# Changes to a nanobody against a bacterial phage-related protein

The target, a bacterial phage-related protein: MTDSKPVEFRGNSLDDLRAFPLSARREAGHQLDQVQSGQEPDDWKPMNTVGQGVKEIRIRDAAGAFRVIYVAKFADAVYVRHCFKKKTEKRPAKLIWTWLPSVTVTC

The starting nanobody: QVQLVESGGGLVQAEGSLRLSCLVSGDTFSEGPLGWYRQAPGKQREFVARITYKGTPRYADSVRGRFTISKDNSKKTLYLQMGSLQPEDTAVYYCRLHFFHFYWGQGTQVTVSS

The site centres on a helical stretch of the target, where Arg25, Arg26, Glu27, His30, Asp33 and Gln36 surround the small Gly29. Nearby lie the target's hydrophobic Phe9, Leu14, Leu17 and Leu32, and its N-terminal segment.

Numbering is sequential along each chain rather than by an antibody scheme, and residues belong to the nanobody unless assigned to the target. All structures and effects on binding are computed predictions, not measurements.

1. His98Asn changes a CDR3 residue that has no lasting contact with the target. The change is predicted to strengthen binding, and this candidate becomes the incumbent, the design on which further changes are made. Asn98 hydrogen-bonds to target Asp33 and Gln36, the pose shifts, and Arg96 gains a salt bridge to target Asp33. An amide probably suits this polar patch better than an imidazole ring does.

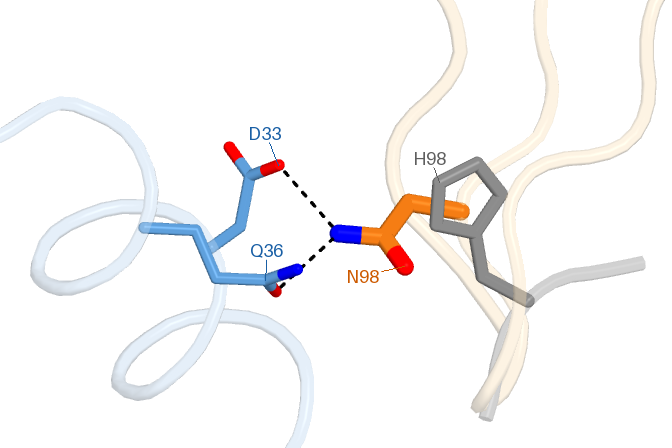
His98Asn, with the old side chain in gray, the new one in orange, and target Asp33 and Gln36 in blue. Each close-up shows one of several predicted models, with close polar atoms joined by dashes; the text follows the consensus of the predictions, so the two can differ.

2. Phe100Tyr adds a hydroxyl to a CDR3 ring nestled against target Phe9, Leu14, Leu17, Arg18 and Arg25. Predicted affinity decreases sharply, and the nanobody has no reliable placement. Burying a polar group in this largely hydrophobic pocket is the likely cost.

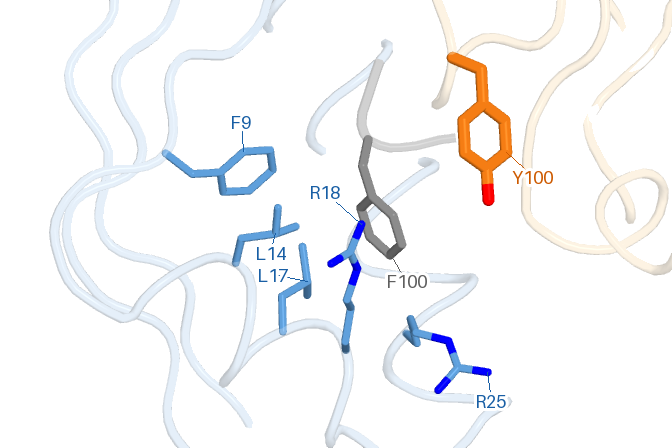
Phe100Tyr, overlaid on the earlier pose, with target Phe9, Leu14, Leu17, Arg18 and Arg25.

3. His101Leu replaces a CDR3 residue with no consistent partner on the target. It is predicted to weaken binding. Leu101 only grazes target Val7, while the pose shifts and both Arg96 and Asn98 lose their bonds to target Asp33. The penalty may come from that rearrangement.

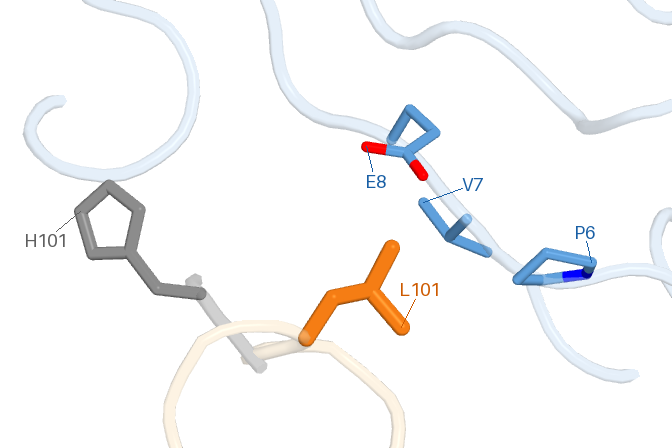
His101Leu near target Pro6, Val7 and Glu8, with the old binder overlaid on the new pose.

4. Asn98Gln lengthens the side chain that hydrogen-bonds to target Asp33 and Gln36. Predicted affinity is essentially unchanged, so Asn98 stays. Gln98 merely brushes target Gln36, but in the shifted pose Thr52 gains a hydrogen bond to target His30 and Phe47 meets target Asp3. These gains may offset the lost bonds.

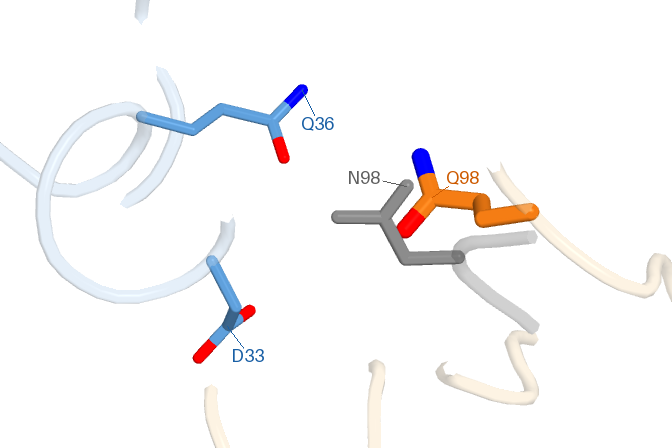
Asn98Gln beside target Asp33 and Gln36.

5. Tyr53His alters a CDR2 ring that lies against target Arg26, Glu27 and His30 and hydrogen-bonds to that glutamate. Predicted binding is about the same, and the incumbent stands. His53 still rests on target Arg26 and His30, which suggests that the bond to target Glu27 contributes little.

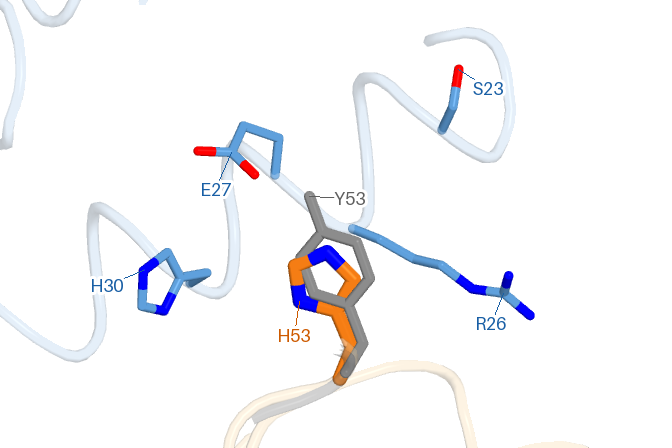
Tyr53His with target Ser23, Arg26, Glu27 and His30.

6. Tyr53Val and Phe102Tyr change that same tyrosine and a CDR3 ring lying along target Ser4, Lys5 and Pro6. Together they are predicted to weaken binding greatly, and no dependable pose emerges. The lost ring at 53, the added hydroxyl at 102, or both could be responsible.

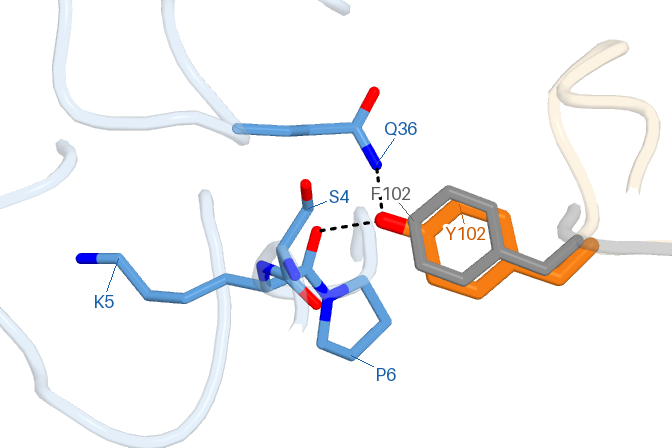
Phe102Tyr with target Ser4, Lys5, Pro6 and Gln36.

7. Thr52Gln and Asn98Thr replace a CDR2 contact with target His30 and the amide bonded to target Asp33 and Gln36. Predicted affinity decreases. In a shifted pose, Gln52 hydrogen-bonds to both backbone and side chain of target His30, whereas Thr98 holds no stable contact. The loss at 98 may outweigh the new bonds, though the two effects cannot be separated.

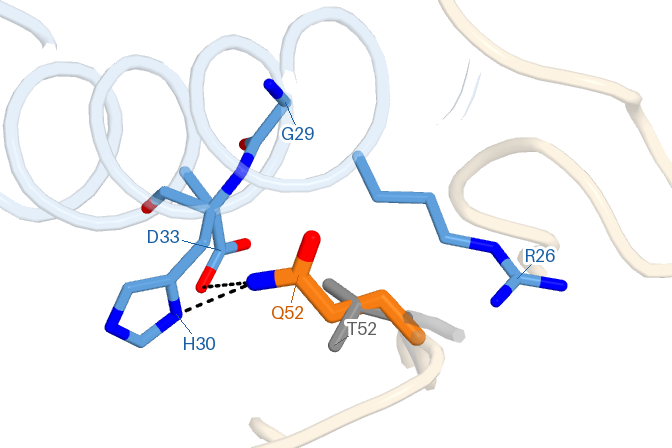
Thr52Gln near target Arg26, Gly29, His30 and Asp33, with the old binder overlaid on the new pose.

8. Phe100Ile substitutes a branched aliphatic side chain for the ring in the pocket around target Phe9, Leu14 and Leu17. The change is predicted to weaken binding. The pose moves, and Ile100 makes only a backbone hydrogen bond to target Arg18. Isoleucine seems to lack the reach and flat face needed to fill the pocket.

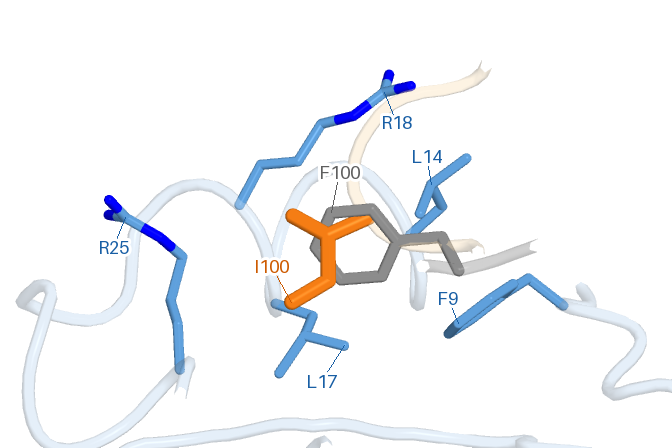
Phe100Ile among target Phe9, Leu14, Leu17, Arg18 and Arg25.

9. Tyr53Asp and Phe102Pro remove two rings, one on target Arg26, Glu27 and His30, the other on target Ser4, Lys5 and Pro6. There is a large decrease in predicted affinity, with no trustworthy pose. Aspartate might be repelled by target Glu27 and proline might distort CDR3, but neither is tested alone.

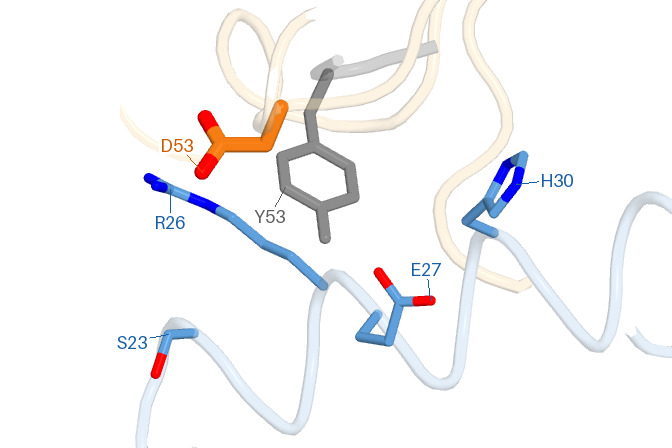
Tyr53Asp with target Ser23, Arg26, Glu27 and His30.

10. Pro33Ala and Tyr53Arg change a CDR1 proline resting on target Asp33 and the tyrosine bonded to target Glu27. Predicted affinity increases greatly, and both changes enter the incumbent. Ala33 scarcely reaches target Asp33, and Arg53 sits near the like charge of target Arg26, so their own contacts do not explain the gain. Elsewhere, Glu31 switches its salt bridge from target Arg25 to target Arg26, and Tyr37 gains a hydrogen bond to target Asp3. The benefit may be indirect, and cannot be assigned to either change.

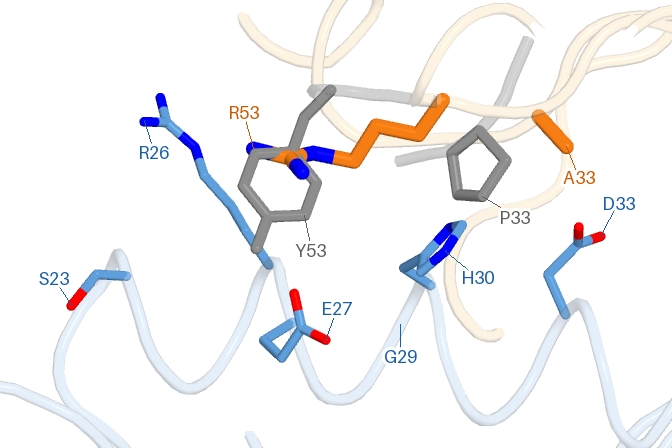
Pro33Ala and Tyr53Arg with target Arg26, Glu27, Gly29, His30 and Asp33.

11. Phe99Ile and Phe100Leu make two neighbouring CDR3 residues aliphatic. In the incumbent, Phe99 covers target Arg25, Arg26 and Gly29, and Phe100 touches target Phe9, Leu17, Arg25, Gly29 and Leu32. The pair is predicted to weaken binding severely, leaving the pose uncertain. Flat rings plausibly fit best where the target's glycine leaves the helix surface open.

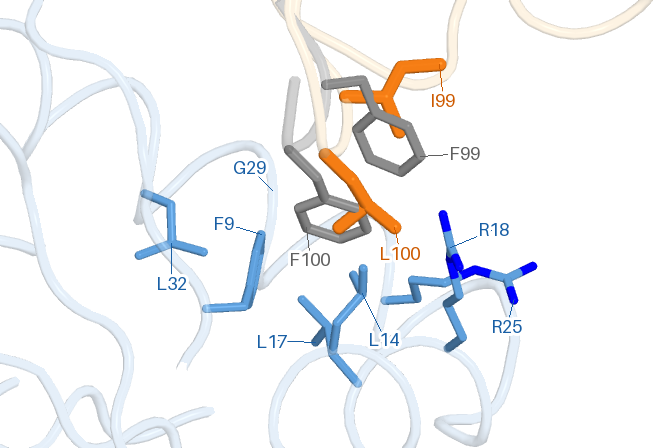
Phe99Ile and Phe100Leu with target Phe9, Leu17, Arg25, Gly29 and Leu32.

12. Phe100Leu and Phe102Ile replace the pocket ring and the ring along target Ser4, Lys5 and Pro6. Predicted affinity decreases steeply, and no convincing complex forms. Leu100 is shared with the previous candidate and is a reasonable suspect, although each time a second ring goes with it.

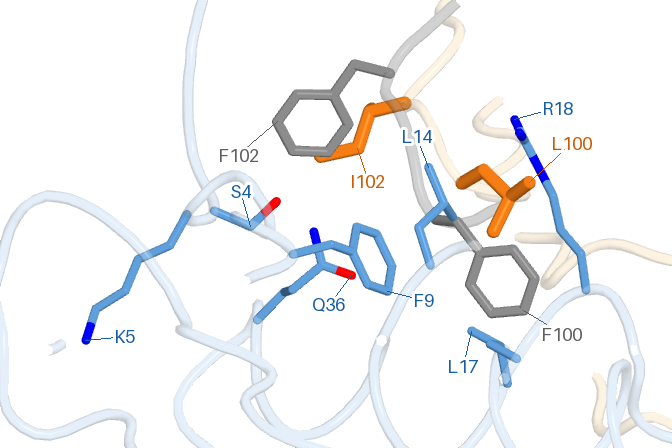
Phe100Leu and Phe102Ile with target Ser4, Lys5, Phe9, Leu14 and Leu17.

13. Lys54Tyr exchanges a CDR2 lysine that forms a salt bridge with target Glu27 and leans on target His30. This is predicted to weaken binding substantially. Tyr54 contacts target Arg26 and His30 and hydrogen-bonds to target Glu27, while Glu31 returns to target Arg25. A neutral hydrogen bond is apparently a poor substitute for the charge pair.

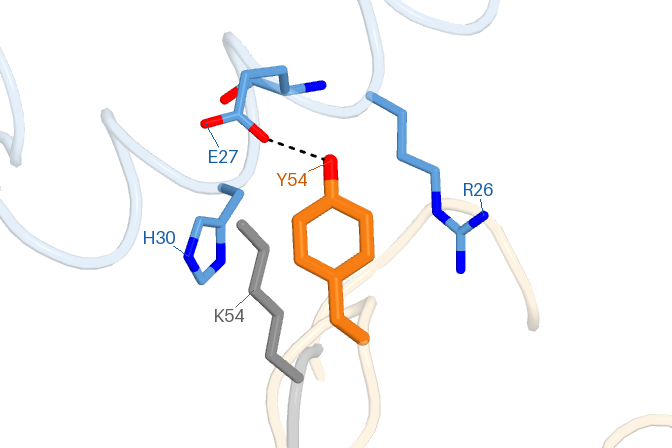
Lys54Tyr beside target Arg26, Glu27 and His30.

14. Glu31Asp shortens the CDR1 acid that lies against target Arg26 and pairs with its charge. Predicted affinity increases, making this candidate the incumbent. Asp31 keeps the salt bridge, and Phe100 adds a contact with target Ala28. The shorter side chain may hold the same pairing at a smaller cost in flexibility.

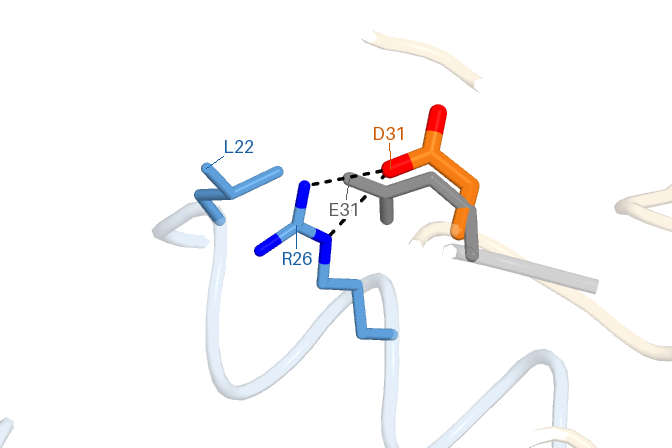
Glu31Asp beside target Leu22 and Arg26.

15. Asn98Ser trades the amide bonded to target Asp33 and Gln36 for a small hydroxyl. The change is predicted to weaken binding greatly, and the nanobody cannot be placed with confidence. Since glutamine is tolerated here in an earlier incumbent, serine may lack the reach or bulk that either amide supplies.

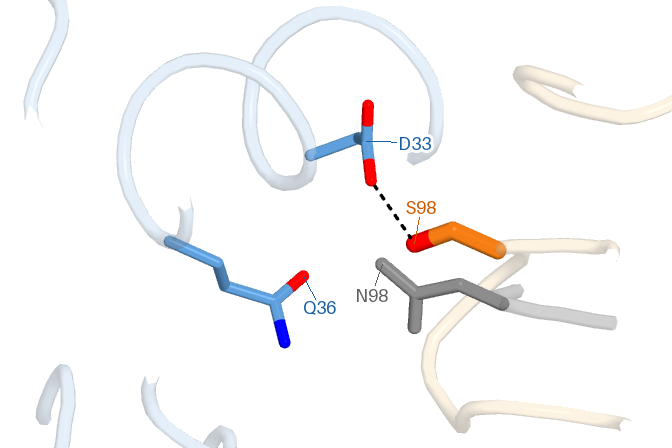
Asn98Ser beside target Asp33 and Gln36.

16. Thr52Phe enlarges a residue that only skims target His30 and Asp33, while Phe100Val shrinks the one filling the pocket by target Phe9, Leu17 and Leu32. Predicted affinity decreases sharply, with no well-defined pose. An underfilled pocket would agree with the isoleucine result, but crowding at 52 could also contribute.

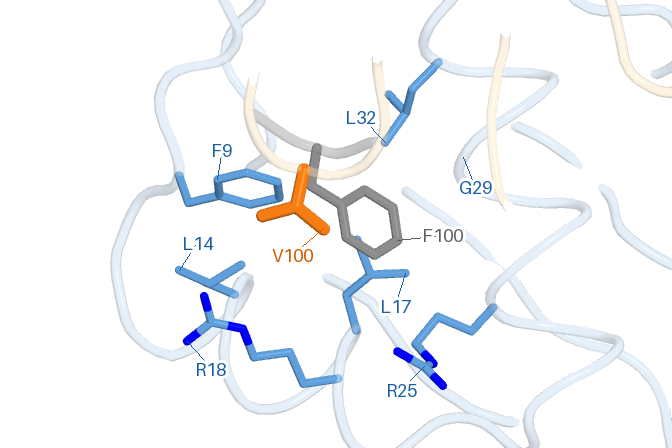
Phe100Val among target Phe9, Leu17, Arg25, Gly29 and Leu32.

The best design overall is candidate 14, which carries Glu31Asp, Pro33Ala, Tyr53Arg and His98Asn. It has a confidently modelled interface and a predicted affinity far above that of the start.

Its sequence: QVQLVESGGGLVQAEGSLRLSCLVSGDTFSDGALGWYRQAPGKQREFVARITRKGTPRYADSVRGRFTISKDNSKKTLYLQMGSLQPEDTAVYYCRLNFFHFYWGQGTQVTVSS

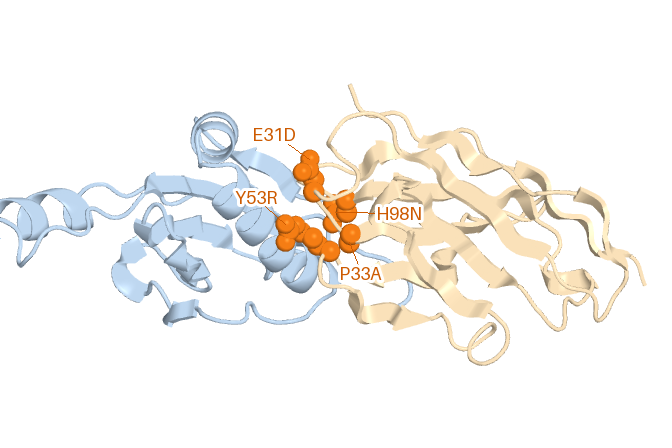
The final complex, with the target in pale blue, the nanobody in pale orange and the changed side chains as orange spheres.

Against this target, the predictions favor an aromatic CDR3 bordered by polar contacts. Phe100 fills the target's hydrophobic pocket, Phe99 covers the helix at target Gly29, His101 meets target Phe9, and Phe102 lies along target Ser4 to Pro6. Position 98 does best with an amide near target Asp33 and Gln36. Around this core, the predictions favor a short acid at 31 for target Arg26 and lysine at 54 for target Glu27, while Arg50, never varied, pairs with target Asp33. Ala33 and Arg53 are supported only as a pair.

The changes to avoid are a hydroxyl or an aliphatic replacement at 100, serine at 98, leucine at 101 and tyrosine at 54. Replacing Phe99 or Phe102 also looks risky, although that evidence comes only from combined changes.